# A nanobody against a Chloroflexota ferredoxin subunit

A tyrosine, set in a loop just beyond a cysteine and a histidine, is the landmark of this site on the non-heme iron oxygenase ferredoxin subunit from Chloroflexota.

Target: MTFVSVASVHNVPAGSAVQVVVNGQQIGLFNCAGTIYATDNICTHAYAELHEGTIDADDCSIECPLHGARFDLATGRALSLPAIMPVQIYAVRIEGDDIQVAL

Starting nanobody: EVQLVESGGGLVQAGGSLRLSCAASGSIFSENNNRWYRQAPGKQRELVASIMIGGETGYVDSVKGRFTISRDNAENTLYLQMNSLKPEDTAVYYCWDWDYFGNRRNYWGQGTQVTVSS

Structure prediction before any mutation:
């Protein structure tokens, strides 16, 4: 498991999400109330980019923009239909302003 | 132990077709999400197509209308039908398997070379 620098915290303010591409893999970075989570950016129900969806700050979930499937950002678990398969999550480390993801 | 073995690559002229196969052992594709990726020389690996546990498919724009991803659940095999091939499709193609309900991890095949000549 190797941490790779992927973004600056300044590019992912609270409540926002971005996609980064690491080794060809699309990874979503999600800032929920100051905590940055990393997941596979592809919804497990349909081909949609999760970073374009809506973060719910109350439970730190992400809602897929296409069919509204929701996922827990901390665990990747599907929280609502139509998704049943979790998204893959990645460990995140912050060093200064540097966001790093374990691959 | 999960193994993914791609086949069906080769040399083809522009405008031609190839069908890639990915046979799996130790993982059941009908219970998983699967993808095809490709990596051209000197480029980063990129997503090509996806198929979800429920059968929903998706494609990157550069291959829409030309490539079709599918699964044969009885043979536990993932396919990529590639039509109207272009030189820019030249790459090593990789099978990918998200086996959450089984082994709780993703898996990669070793890849199969596709070369499209003009």

All structures and binding changes here come from a model's predictions rather than from measurements. Numbering runs sequentially along each chain, without an antibody scheme, and residues are the nanobody's unless assigned to the target. Each variant is built from and compared with the current lead, initially the starting nanobody.

## M52I

Q: What does M52I do in CDR2?

A: The predicted effect is strongly negative. Met52 lies against the target's Thr44, His45 and Ala46, but with isoleucine the nanobody cannot be placed reliably. A shorter side chain, branched near the backbone, may fit this loop poorly.

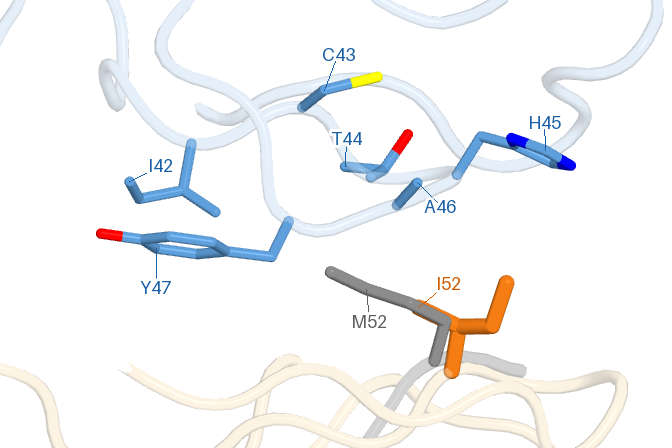
M52I beside target residues Ile42 to Tyr47, with the old side chain gray, the new one orange and the target's residues blue. Each close-up shows one of several predicted models, with close polar atoms joined by dashes; the discussion ignores those that don't recur across predictions.

## R35F

Q: How does R35F in CDR1 fare?

A: It is predicted to bind far worse, and its placement is uncertain. Arg35 forms a salt bridge with the target's Asp40 and touches its Ile42. Phenylalanine could offer nonpolar contact but cannot pair with the charge.

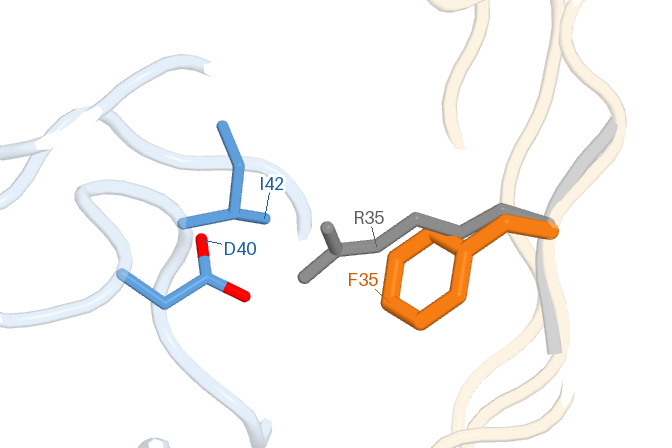
R35F, overlaid on the earlier pose, with target Asp40 and Ile42.

## G58F

Q: What follows from G58F in CDR2?

A: The predicted effect is positive. Gly58 only grazes the target's Tyr47, whereas phenylalanine rests against it, probably burying more aromatic surface. This variant becomes the current lead.

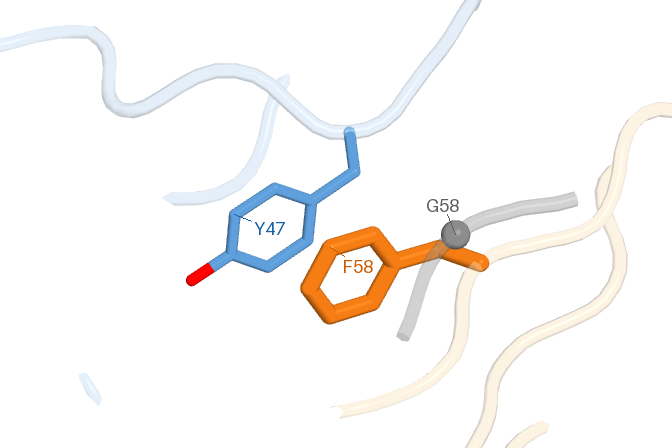
G58F with target Tyr47.

## M52I with Phe58 present

Q: What does M52I do in this background?

A: Again the variant is predicted to bind far worse. Methionine's contacts with target Thr44, His45 and Ala46 give way to an uncertain arrangement, so Phe58 does not compensate.

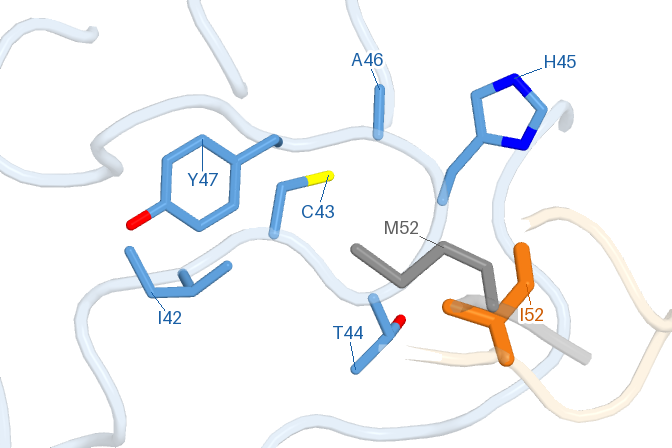
M52I with target residues Ile42 to Tyr47.

## F58Y and Y100H

Q: What happens when F58Y joins Y100H in CDR3?

A: Predicted binding is about the same. Tyr58 keeps the contact with target Tyr47. His100 touches target Pro86, as tyrosine did, and adds target Met85, which Ile53 also meets. The rings seem acceptable substitutes together, but neither is kept.

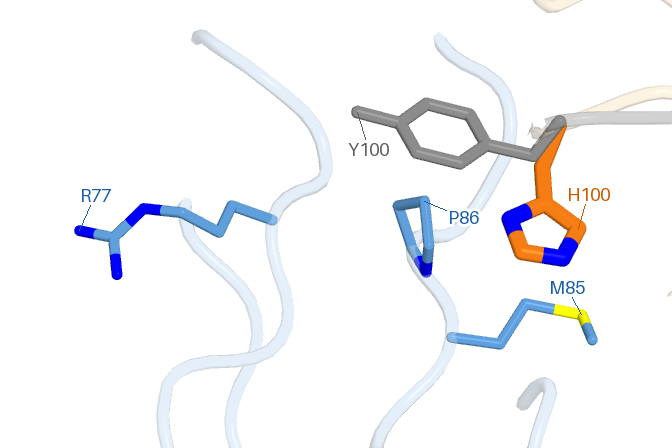
Y100H with target Arg77, Met85 and Pro86.

## F101M

Q: How does F101M in CDR3 compare?

A: The predicted effect is neutral. Phe101 leans on target Met85, while methionine finds no lasting partner. Tyr100 picks up that target residue, perhaps compensating, and Trp98 trades its backbone hydrogen bond to target Pro86 for nonpolar contact. Phe101 stays.

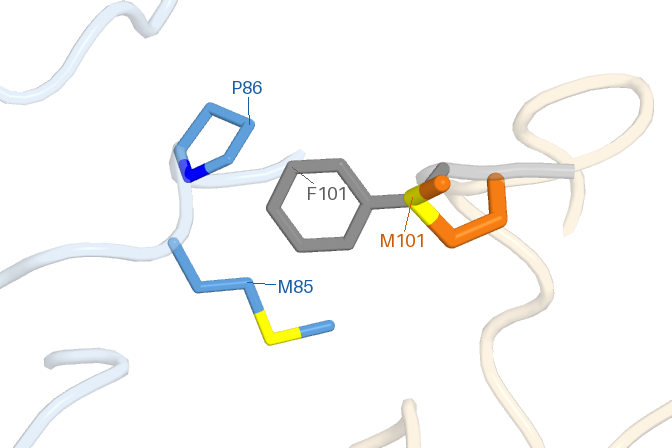
F101M with target Met85 and Pro86.

## N33D

Q: What comes of N33D in CDR1?

A: The predicted effect is strongly negative, with no dependable binding arrangement. Asn33 hydrogen-bonds to the backbone of target Thr44 and touches target Met85. Aspartate has a similar shape, so the likely problem is its charge or the loss of the amide's hydrogen bond donor.

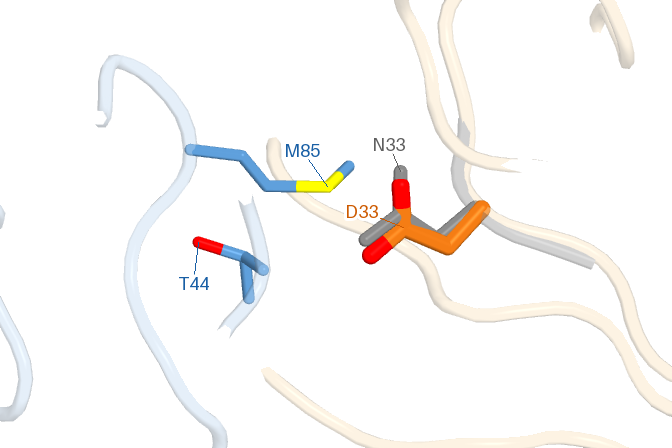
N33D, overlaid on the earlier pose, with target Thr44 and Met85.

## N106Y

Q: And N106Y in CDR3?

A: This variant is predicted to bind far worse. Asn106 hydrogen-bonds to target Gln88, whereas tyrosine lies against target Gln25 and Tyr90 instead. Trp98 also loses its backbone bond to target Pro86. Although Ile53 and Trp98 gain contacts, these apparently cannot replace the polar pairing.

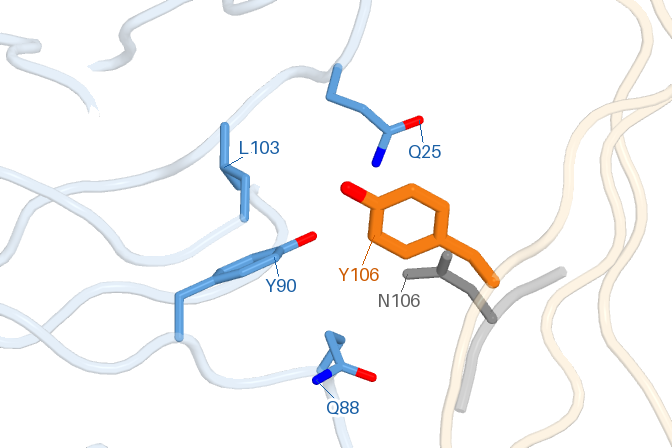
N106Y with target Gln25, Gln88, Tyr90 and Leu103.

## M52W

Q: What does M52W bring?

A: The predicted effect is negative. Tryptophan keeps methionine's partners, adds target Ile42 and Tyr47, and hydrogen-bonds to the backbone of target Cys43. These contacts do not explain the decline, though the ring may be too bulky.

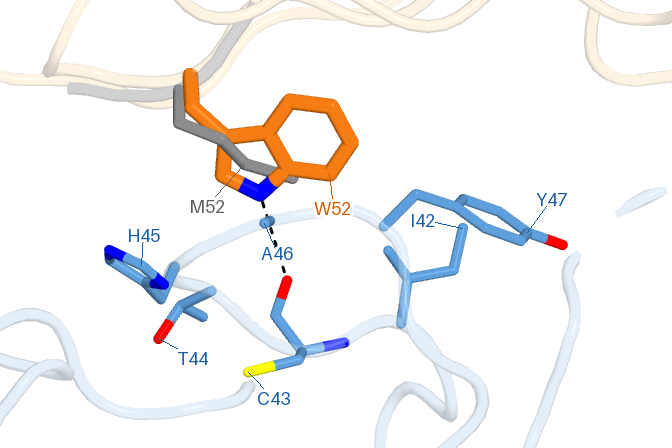
M52W with target residues Ile42 to Tyr47.

## F58T

Q: How does F58T turn out?

A: It is predicted to bind far worse. Phe58 meets target Tyr47, but with threonine no reliable complex emerges. A small, polar side chain presumably cannot stand in for the ring.

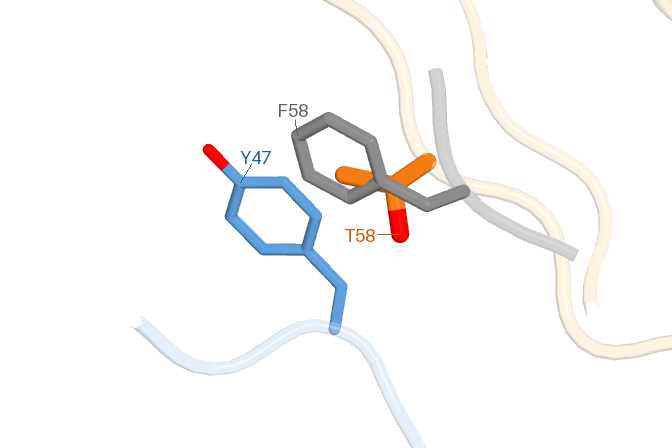
F58T with target Tyr47.

## M52L and Y100L

Q: What do M52L and Y100L do together?

A: Their predicted effect is strongly negative. Met52 contacts target Thr44 to Ala46 and Tyr100 contacts target Pro86, while the leucine variant has no clear placement. The result echoes M52I, but neither swap can be blamed individually.

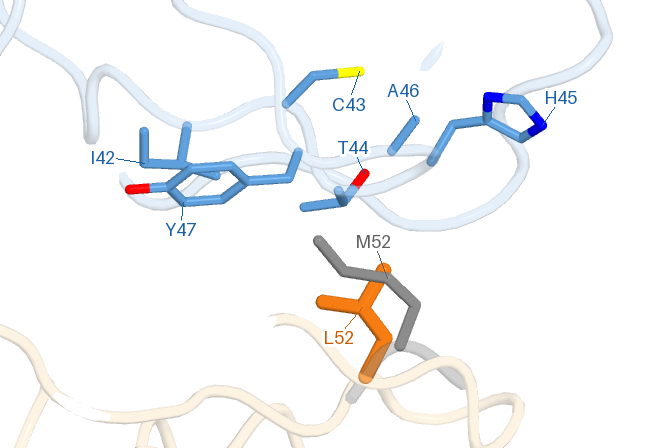
M52L with target residues Ile42 to Tyr47.

## S50M and M52F

Q: What results from pairing S50M with M52F in CDR2?

A: The pair is predicted to bind better. Ser50 has no consistent partner, whereas Met50 reaches target Ile42 and Tyr47. Phe52 keeps the contacts with target Thr44 to Ala46 and also meets that tyrosine.

Elsewhere, Ile53 gains target Met85 as Asn33 loses it, Arg35 leaves target Ile42, and Trp98 exchanges its bond to target Pro86 for nonpolar contact. Fuller hydrophobic cover of the loop may explain the gain, though the credit cannot be divided. Both swaps enter the current lead.

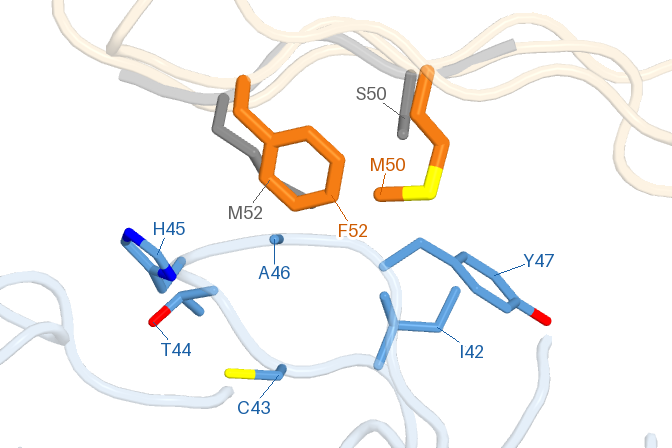
M52F and S50M with target residues Ile42 to Tyr47.

## R35G and R104E

Q: How does R35G fare alongside R104E in CDR3?

A: The variant is predicted to bind far worse, and its position is unresolved. Gly35 cannot form arginine's salt bridge to target Asp40, and Glu104 reverses a charge that only skims target Thr75 and Gln88. Losing the bridge is a plausible cause, but the swaps are not separated.

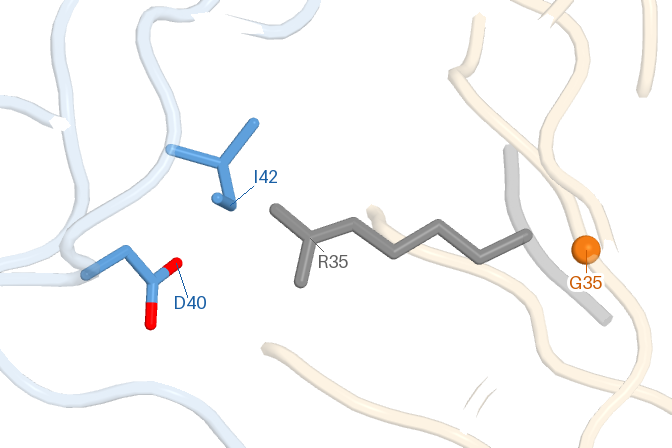
R35G with target Asp40 and Ile42.

## N33M

Q: What changes with N33M?

A: The predicted effect is strongly negative. Methionine touches target Thr44 but lacks asparagine's hydrogen bond to its backbone. Asn106 loses a bond to target Gln25, while Arg45 gains contact with target Asn23 and Trp98 returns to hydrogen bonding with target Pro86. Together with N33D, this suggests that the neutral amide matters.

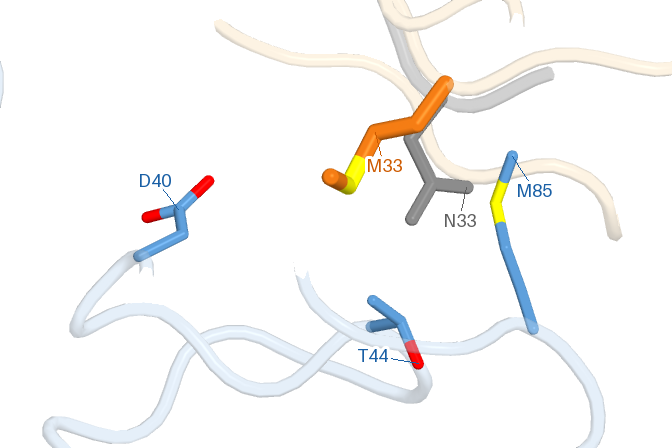
N33M with target Asp40, Thr44 and Met85.

## R35S

Q: What about R35S?

A: Predicted binding is far worse. The salt bridge to target Asp40 disappears, and serine makes no stable contact. Trp98 regains its backbone bond but loses nonpolar contact with target Pro86 and Val87, and Asn106 loses its bond to target Gln25. Arginine's reach and charge both appear useful.

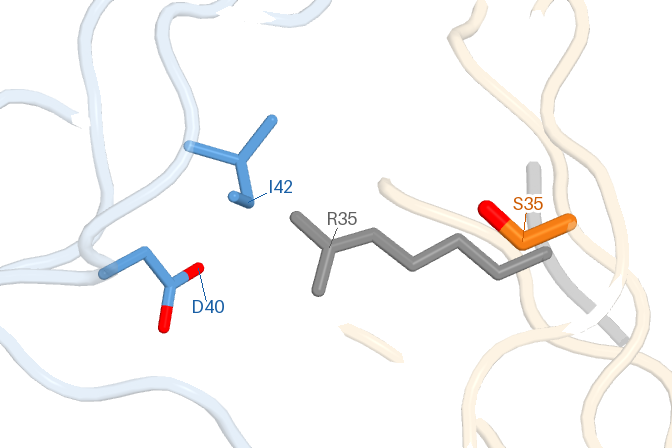
R35S with target Asp40 and Ile42.

## Y100G

Q: What is the effect of Y100G?

A: The variant is predicted to bind better. Tyr100 rests on target Pro86, while glycine hardly brushes target Met85 and Pro86. The gains lie elsewhere: Asn33 reaches target Met85, Phe52 reaches target Ile42, and Trp98 recovers its backbone bond to target Pro86. Less bulk or more flexibility may let these residues settle. This becomes the current lead.

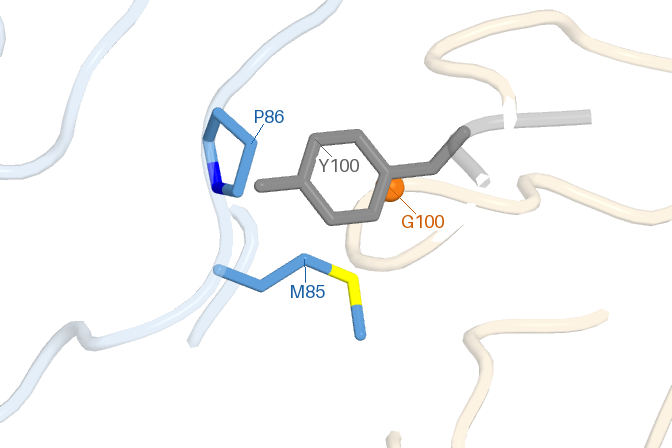
Y100G with target Met85 and Pro86.

## M50I

Q: How does M50I compare?

A: Predicted binding is essentially unchanged. Like methionine, isoleucine contacts target Ile42 and Tyr47, and Arg35 gains the target's Ile42 as Phe52 loses it. Either hydrophobic side chain seems to serve, and Met50 stays.

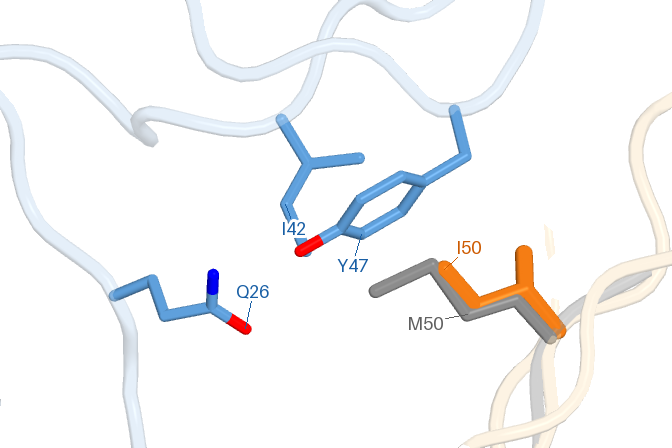
M50I with target Gln26, Ile42 and Tyr47.

## The resulting design

The best design carries S50M, M52F, G58F and Y100G. It is predicted to bind far better than the starting nanobody, with a confidently modelled interface.

Final nanobody: EVQLVESGGGLVQAGGSLRLSCAASGSIFSENNNRWYRQAPGKQRELVAMIFIGGETFYVDSVKGRFTISRDNAENTLYLQMNSLKPEDTAVYYCWDWDGFGNRRNYWGQGTQVTVSS

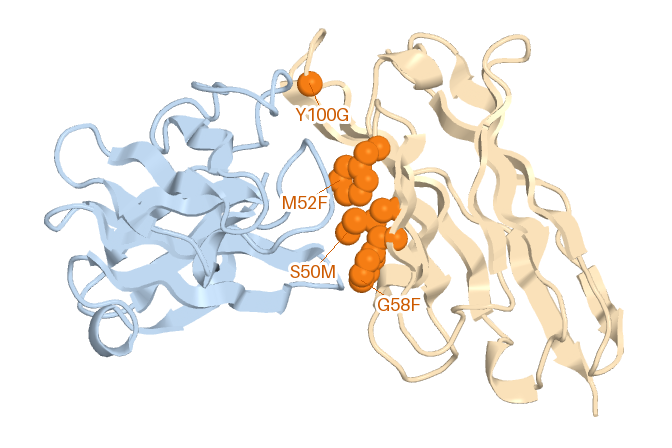
The whole final complex, with the target pale blue, the nanobody pale orange and side chains that differ from the start as orange spheres.

## What this target wants

The predictions favor hydrophobic cover for the target's Ile42 to Tyr47 loop: methionine or isoleucine at nanobody position 50, phenylalanine at 52 (tested only with S50M), and an aromatic ring at 58. They also favor keeping Arg35 opposite target Asp40, Asn33 at the backbone of target Thr44, and Asn106 beside target Gln88.

Along the target's Ile84 to Gln88 stretch, Trp98 makes broad contact, though it is never varied. Neighboring positions are more forgiving in the predictions, with methionine tolerated at 101 and glycine preferred to tyrosine at 100.

The predictions argue against isoleucine or tryptophan at 52, threonine at 58, and trading the polar partners at 33, 35 or 106 for side chains that cannot make the same bonds, even when new contacts appear.